Mutating a minibinder against a Sphingomonas DUF6438 protein

Target, a DUF6438 domain-containing protein from an unclassified Sphingomonas: MKSIIKLACAVLWLSALGGCAKTTALPVLGHSTKDSKETIAWSVGPCFGFCPVYKVEVDGNGSVRFVGERHTAVLGKKVRKGGPDAYRAIETALAQHRPGTGATINTICEQKISDGSSYVLTWTRSDGTVTTLKHNRGCLSSRNTALNTALQTLPRQLGIEEWTSQVTRPEESRG

Starting binder, 65 residues: DYFERRLYLERNGRRQYYYLEYRNGDYYMRFPGLSRRDIRLIRDFFRDNKDRYYYRRVRRFFRAY

The two are predicted to dock like this:
Amino acid sequence: MKSIIKLACAVLWLSALGGCAKTTALPVLGHSTKDSKETIAWSVGPCFGFCPVYKVEVDGNGSVRFVGERHTAVLGKKVRKGGPDAYRAIETALAQHRPGTGATINTICEQKISDGSSYVLTWTRSDGTVTTLKHNRGCLSSRNTALNTALQTLPRQLGIEEWTSQVTRPEESRG
Amino acid sequence: DYFERRLYLERNGRRQYYYLEYRNGDYYMRFPGLSRRDIRLIRDFFRDNKDRYYYRRVRRFFRAY
Repeated sequence: MKSIIKLACAVLWLSALGGCAKTTALPVLGHSTKDSKETIAWSVGPCFGFCPVYKVEVDGNGSVRFVGERHTAVLGKKVRKGGPDAYRAIETALAQHRPGTGATINTICEQKISDGSSYVLTWTRSDGTVTTLKHNRGCLSSRNTALNTALQTLPRQLGIEEWTSQVTRPEESRG
Repeated sequence: DYFERRLYLERNGRRQYYYLEYRNGDYYMRFPGLSRRDIRLIRDFFRDNKDRYYYRRVRRFFRAY
């Protein structure tokens, strides 16, 4: 498997074609992220208490796929059609926090409390490229206030706040 | 069951622990070395962390802030 080296050569090869770099390469790659909308997803891991633990995936058509894992009003899979407005709302809410395409970034956090859930957010292109943001909600740093606020509101923006609502069950422990 | 009588705050790879104290028939948590603003950030984290059951139990430890 020597695809990576050939990929680098392909990029150089594309430049070596000369004329393609001037005019034709752009139509294949230009603005494809907007035109072929990415799937946006996030997961919420456990805290020390009874925080809701779940995953959500939203495609470009606004189909919302939820999986409740622990301490959520809905356990298991549930789907809702949120429409293009729901997709646009979360795309916009997260845009300032989206890493460069293909990157995996942990937020910088100077001060973190022990009890915070881990968030993993992904933007997945139709070609399979994944962009990832990892963030601990226990971060108290002022640089992440806007991100913390955005994450808190995502379920409401998608119309699934009821599904994610915290529920404690007698047989479940914290975590 | 909830937070096992302590919390910690991680700064620059170091952990500072804060413990429950019993005084005048009730439990309190003190935060030596933290500003009042930082303590309110911790309180607000628990209020906003979507664990309302846990927040209802711990909010009394933040009454003075």

The site is mostly loops, including target residues 47–52, 110–117 and 137–140. The binder's first strand pairs with the target backbone at K112 and S114, its first helix covers target I113, and the following loop meets target F50, C51 and P52.

All structures, and all judgments of whether binding rises, falls or holds, are computed rather than measured. Each variant is compared with its parent, the best design so far. Mutations are always in the binder, and target residues are identified as such.

Problem. Binder F45, in the first helix, rests on target I113, D115, G116, R137 and G138; Y54, in the second helix, grazes target D115. In which direction does F45->Y/Y54->K push predicted binding?

Solution. Downward. The pose shifts, with Y45 against target I113, G138 and L140 and K54 against target F48 and F50. This variant alone cannot separate the two mutations.

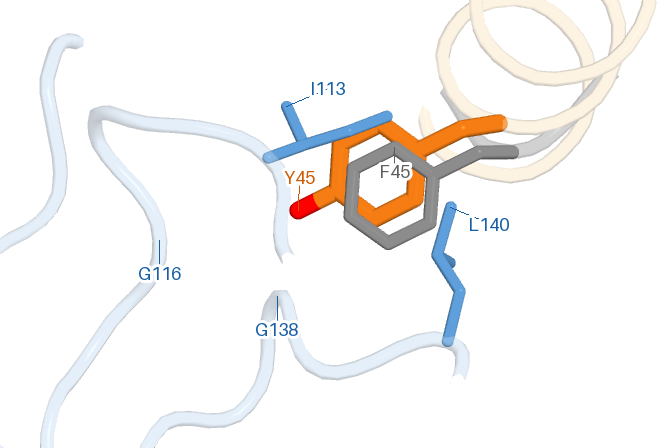
F45->Y near target I113, G138 and L140, with the old binder overlaid on the new pose (old side chain gray, new orange, target blue). The close-ups each come from a single predicted structure, whose polar contacts are dashed; the text counts only contacts that most of the models share.

Problem. Binder L41, in the first helix, brushes target L140. Loop residue D51 touches target F50 and C51 and hydrogen-bonds to that phenylalanine's backbone. Could L41->T/D51->Q give a tighter modelled hold?

Solution. No, a looser one. T41 meets target L140, while Q51 touches target C47 and C51 and bonds to the target D115 backbone instead. The longer side chain may suit this loop less well, though T41 could also be responsible.

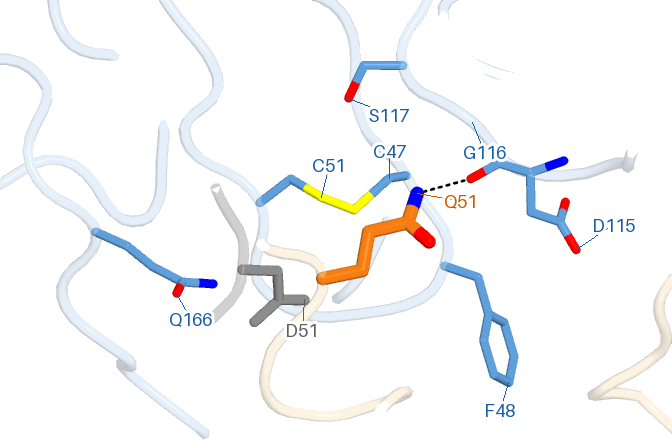
D51->Q near target C47, C51 and D115.

Problem. Binder R11, on the first strand, lies against target Q111, and helical D48 against target Q152. Does R11->K/D48->N improve predicted recognition?

Solution. No, it worsens. K11 still reaches target Q111, but N48 only skims target Q152, and binder L9 leaves target I113. These small losses may explain the decline.

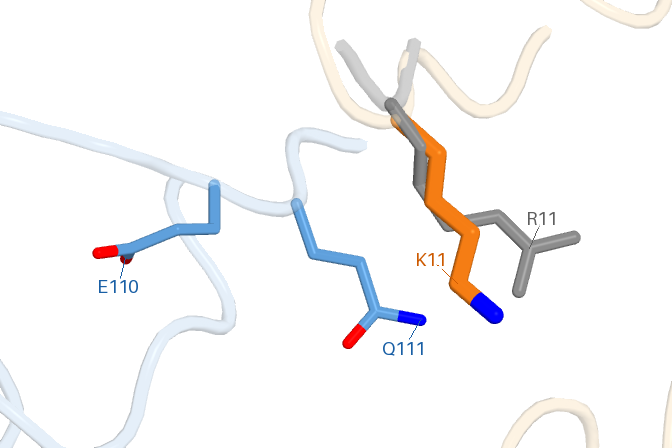
R11->K beside target E110 and Q111.

Problem. Binder E10 pairs its backbone with that of target K112. Is the E10->N variant predicted to bind more strongly than the parent?

Solution. No, more weakly. The pairing survives, although binder K50 and D51 lose touch with target P52 and C51, respectively. Removing a negative charge near the target's lysine might matter, but no salt bridge was seen there.

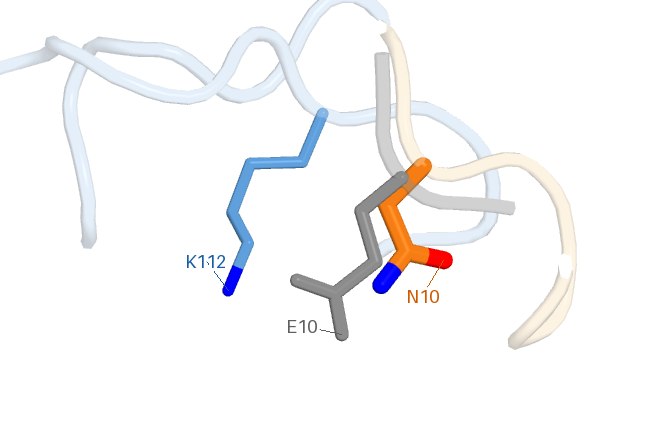
E10->N beside target K112.

Problem. Binder K50, in the loop between the helices, leans on target P52. Does K50->Y help or harm computed binding?

Solution. It harms it greatly. The variant cannot be placed reliably, so its contacts are unknown. A rigid ring may be hard to accommodate where the two loops meet.

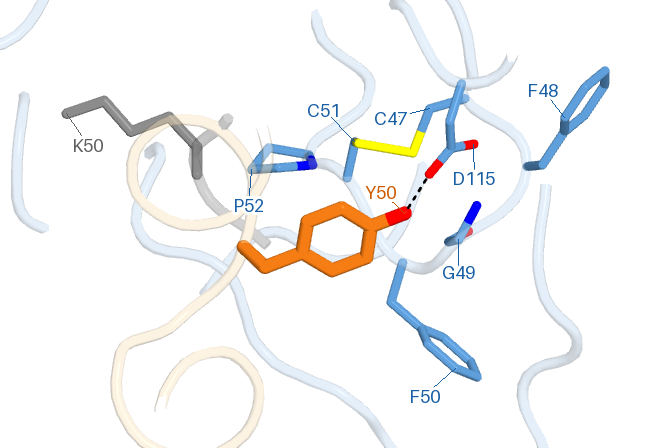
K50->Y near the target loop from C47 to P52.

Problem. Binder N12, just beyond the first strand, grazes target E110. After N12->G, does predicted binding go down?

Solution. No, it stays about level. Glycine grazes the same residue, suggesting that the asparagine side chain contributes little.

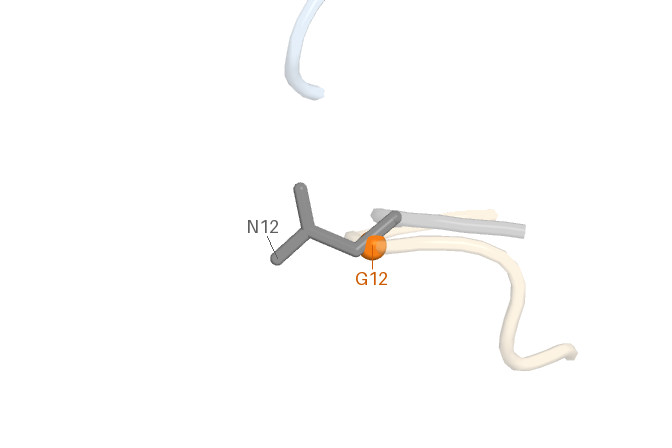
N12->G, with no target residue close enough to draw.

Problem. Binder Y8 touches target S114 and hydrogen-bonds to it through the backbone, while F45 covers the patch around target I113. Which way does Y8->T/F45->H move computed binding?

Solution. Downward. T8 keeps the hydrogen bonds but loses the packing. In a shifted pose, H45 touches target I113 and bonds to target D115, giving up the rest of the patch. Reduced nonpolar coverage at either position is a plausible cause.

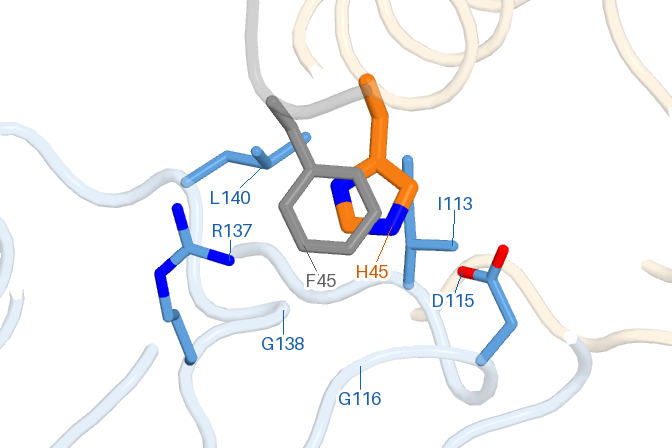
F45->H near target I113, D115 and G138.

Problem. Binder L9, on the first strand, sits against target Q111 and I113. N49, in the first helix, lightly touches target C47, C51 and D115. Could L9->D/N49->G tighten the predicted hold?

Solution. No, it becomes far looser, and no dependable complex emerges. A charge beside the target's isoleucine could be costly, as could a flexible glycine in the helix.

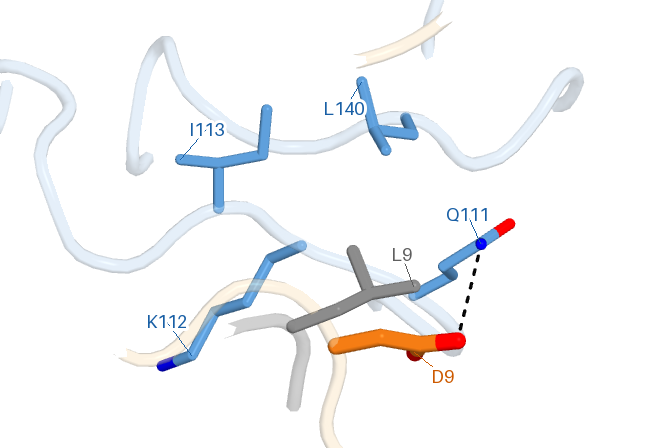
L9->D near target Q111, I113 and L140.

Problem. Binder F45 still spans target I113, D115, G116, R137 and G138. Does F45->Y alone improve modelled recognition?

Solution. Yes, and this variant becomes the parent. Y45 lies against target I113, G138 and L140, binder R5 and L7 gain target F48, and binder N12 pairs with the target E110 backbone. The gain may come from this resettling of the interface. It also implicates Y54->K in the earlier decline of F45->Y/Y54->K.

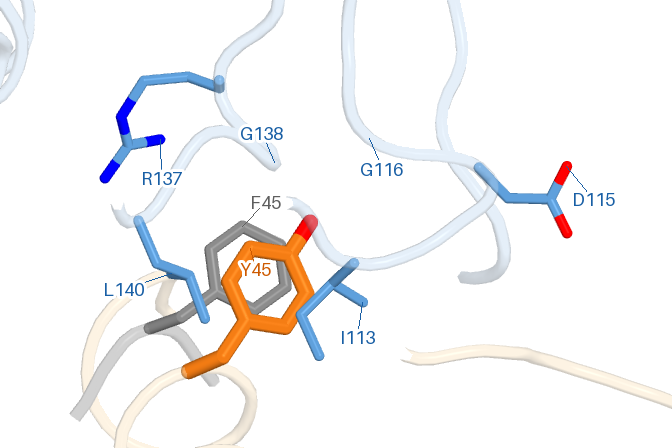
F45->Y near target I113, G138 and L140.

Problem. Binder N49 now hydrogen-bonds to target R137, while R56, in the second helix, has no lasting contact. Is N49->Q/R56->D a stronger binder in the prediction?

Solution. No, roughly equivalent. Q49 gives up the bond and skims target C47 and C51; D56 stays clear. Binder K50 and D51 regain contacts with the target loop, perhaps offsetting the loss.

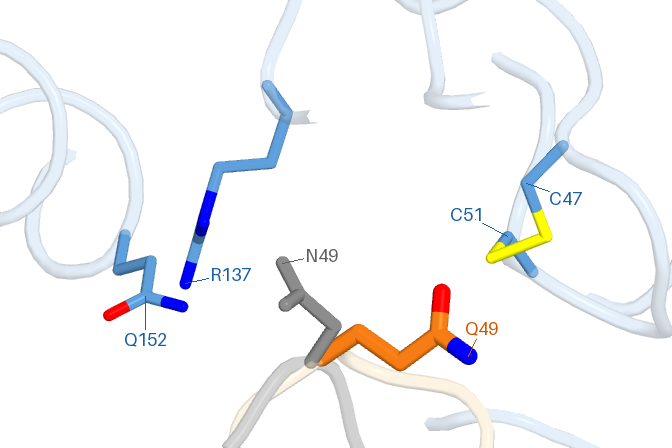
N49->Q near target C47, C51 and R137.

Problem. In this parent, binder K50 has no consistent partner on the target. Does K50->G help or harm predicted binding?

Solution. Neither, really. G50 also stays free, and binder D51 gains a hydrogen bond to target Q166. The loop appears to manage without a side chain here.

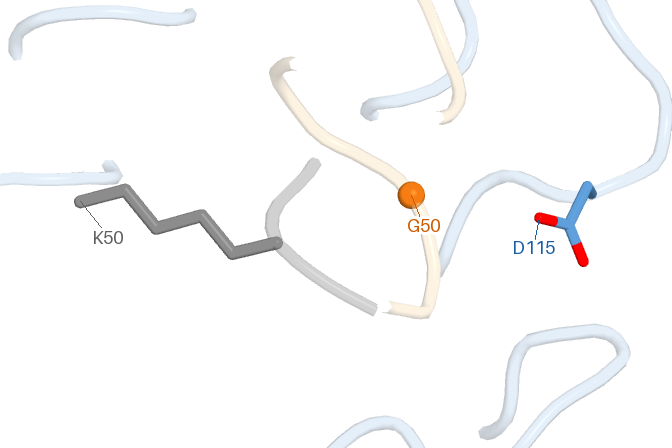
K50->G near target D115, with the old binder overlaid on the new pose.

Problem. Binder Y22, on the second strand, touches target R174, and Y45 covers target I113, G138 and L140. Does computed binding fall after Y22->D/Y45->M?

Solution. No, it stays about level. The pose shifts, D22 disengages, and M45 spreads across target I113, D115, G116, R137 and G138. A flexible nonpolar chain apparently can replace the ring, at least in this pairing.

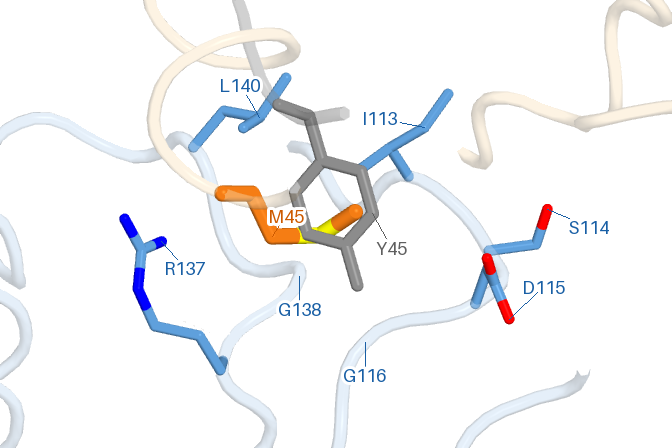
Y45->M near target I113, D115 and R137.

Problem. Binder Y45 rests on the target I113 patch, and N49 bonds to target R137. In which direction does Y45->F/N49->L push modelled binding?

Solution. Downward. F45 still covers the patch, but L49 trades the hydrogen bond for contact with target C51, and binder L7 and L20 leave target F48. Since the N49->Q variant lost that bond without a net cost, the bond alone is probably not the explanation.

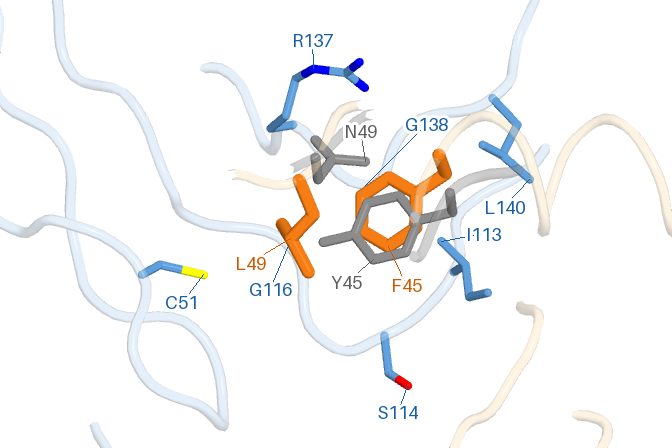
Y45->F/N49->L near target C51, I113 and R137.

Problem. In the second helix, the backbone of binder R52 bonds to target Q166. Binder Y54 lies across target F48, G49 and F50 and bonds to the target R174 backbone. Could R52->Q/Y54->N give a tighter computed hold?

Solution. No, a far looser one. The pose shifts: Q52 pairs with the target F50 backbone, N54 moves to target P170, and binder R5 and L7 lose target F48. Together with Y54->K, this suggests that the target's phenylalanines favor a ring at 54, though neither mutation was tested alone.

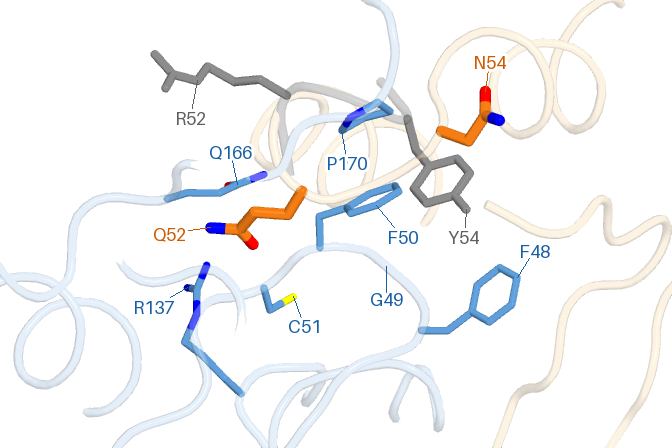
R52->Q/Y54->N near target F48, F50, Q166 and P170.

Problem. Binder F3, on the first strand, touches target R174, while K50 makes no regular contact. Does F3->M/K50->I improve predicted recognition?

Solution. No, it worsens sharply, leaving no trustworthy binding arrangement. As with K50->Y, a bulky hydrophobic side chain may disturb the loop, but losing the ring of binder F3 could also contribute.

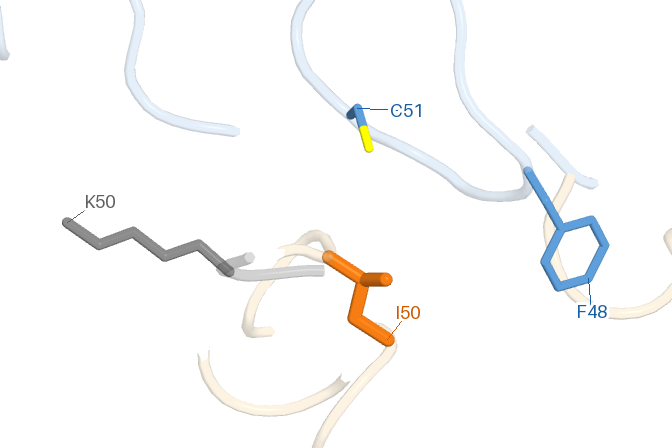
K50->I near target F48 and C51, with the variant overlaid on the earlier design's pose.

Problem. Binder L7, on the first strand, contacts target F48; Y18, on the second, grazes target I113. Is L7->M/Y18->F predicted to bind more strongly than the parent?

Solution. Yes, and both mutations carry forward. M7 only skims target S114 and D115, and F18 still grazes target I113, so their own contacts do not explain the gain. The effect may be indirect, since binder Y45, K50 and D51 pick up target R137, P52 and C51, respectively.

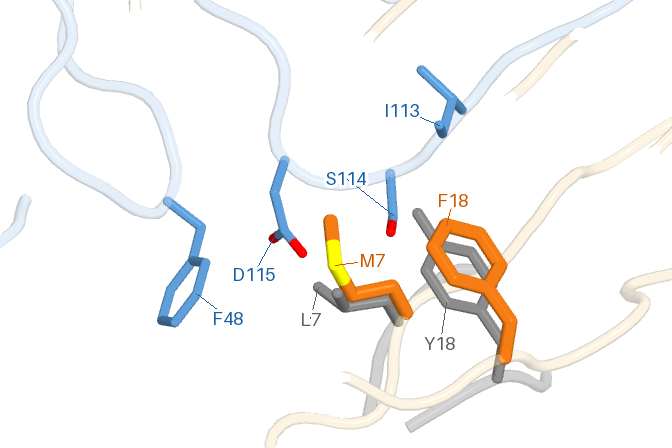
L7->M/Y18->F near target F48, I113, S114 and D115.

Problem. Binder D51 nestles against target G49, F50 and C51, hydrogen-bonding to the target's F50 backbone and Q166. Binder Y53, in the second helix, touches target F50 and T168. Does D51->V/Y53->N help or harm modelled binding?

Solution. It harms it greatly. V51 disengages and N53 merely brushes target Q166. Valine cannot make aspartate's side-chain hydrogen bonds, and asparagine lacks tyrosine's broad face, so both may weaken the grip around target F50.

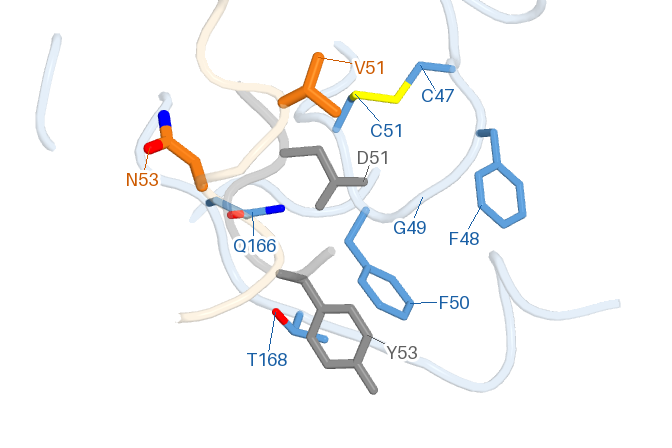
D51->V/Y53->N near target F50, C51, Q166 and T168.

Problem. Binder Y8 lies against target S114 and bonds to it through the backbone. Does predicted binding drop after Y8->F?

Solution. No, it stays about level. F8 keeps the same interactions, so the hydroxyl appears dispensable.

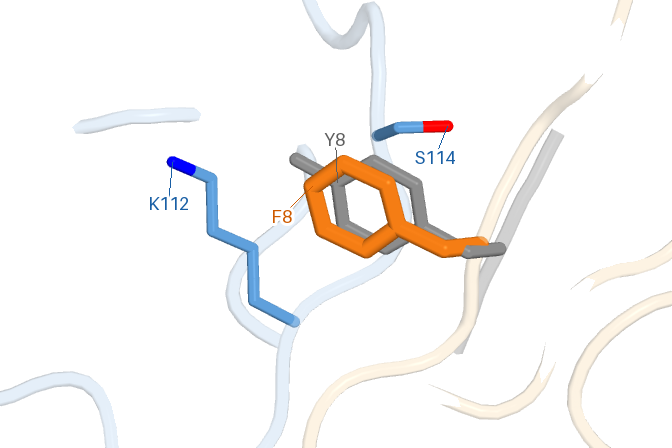
Y8->F beside target K112 and S114.

Problem. Binder Y45 now touches target I113, R137 and L140, and K50 leans on target P52. Which way does Y45->F/K50->G move computed binding?

Solution. Upward, and both mutations are kept. F45 covers target I113, G116 and G138, while G50 lightly touches target F50, C51, P52 and Q166. Binder M7 meets target D115, and the backbone of binder D48 switches its bond from target Q152 to target R137. Glycine may let the loop settle, but it was neutral in an earlier parent where tyrosine had already beaten phenylalanine, so the benefit seems to depend on context.

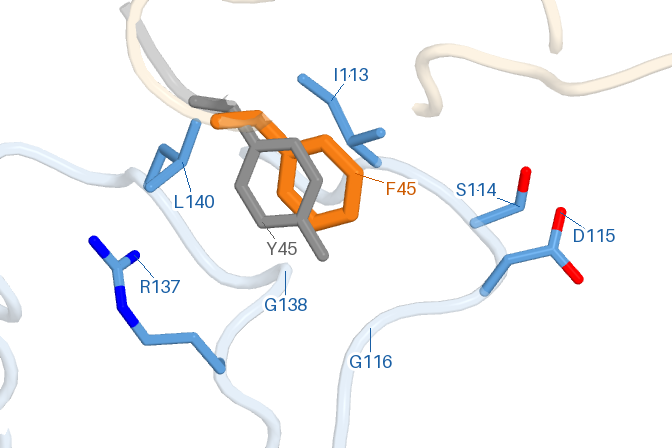
Y45->F near target I113, G116 and G138.

This variant is the best overall, with predicted binding far better than the start and a confidently modelled interface. Its net mutations are L7->M/Y18->F/K50->G.

Final binder: DYFERRMYLERNGRRQYFYLEYRNGDYYMRFPGLSRRDIRLIRDFFRDNGDRYYYRRVRRFFRAY

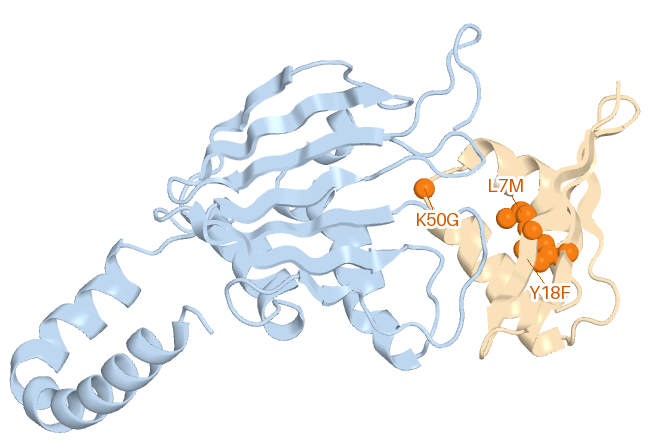
The whole final complex, with the target pale blue, the binder pale orange and side chains that differ from the start as orange spheres.

The predictions favor a binder strand paired with target S114 and K112 through positions 8 and 10, with tyrosine or phenylalanine at 8 and glutamate rather than asparagine at 10. Around target I113 they favor a nonpolar surface, supplied by binder F18, I42 and a large residue at 45. Phenylalanine, tyrosine and methionine can each serve at 45, depending on the other residues. Binder R5 adds a salt bridge to target D115, though it was never mutated.

At the target's 47–52 loop, the predictions favor binder D51 for hydrogen bonding and aromatic rings at 53 and 54 against target F50 and F48, although this evidence comes from paired mutations. Binder position 50 takes glycine or lysine. The clearest thing to avoid is tyrosine there. Isoleucine at 50, aspartate at 9, histidine at 45, glycine or leucine at 49, and replacements for D51, Y53 or Y54 are also suspect, each having appeared only in double mutants with weaker predicted binding.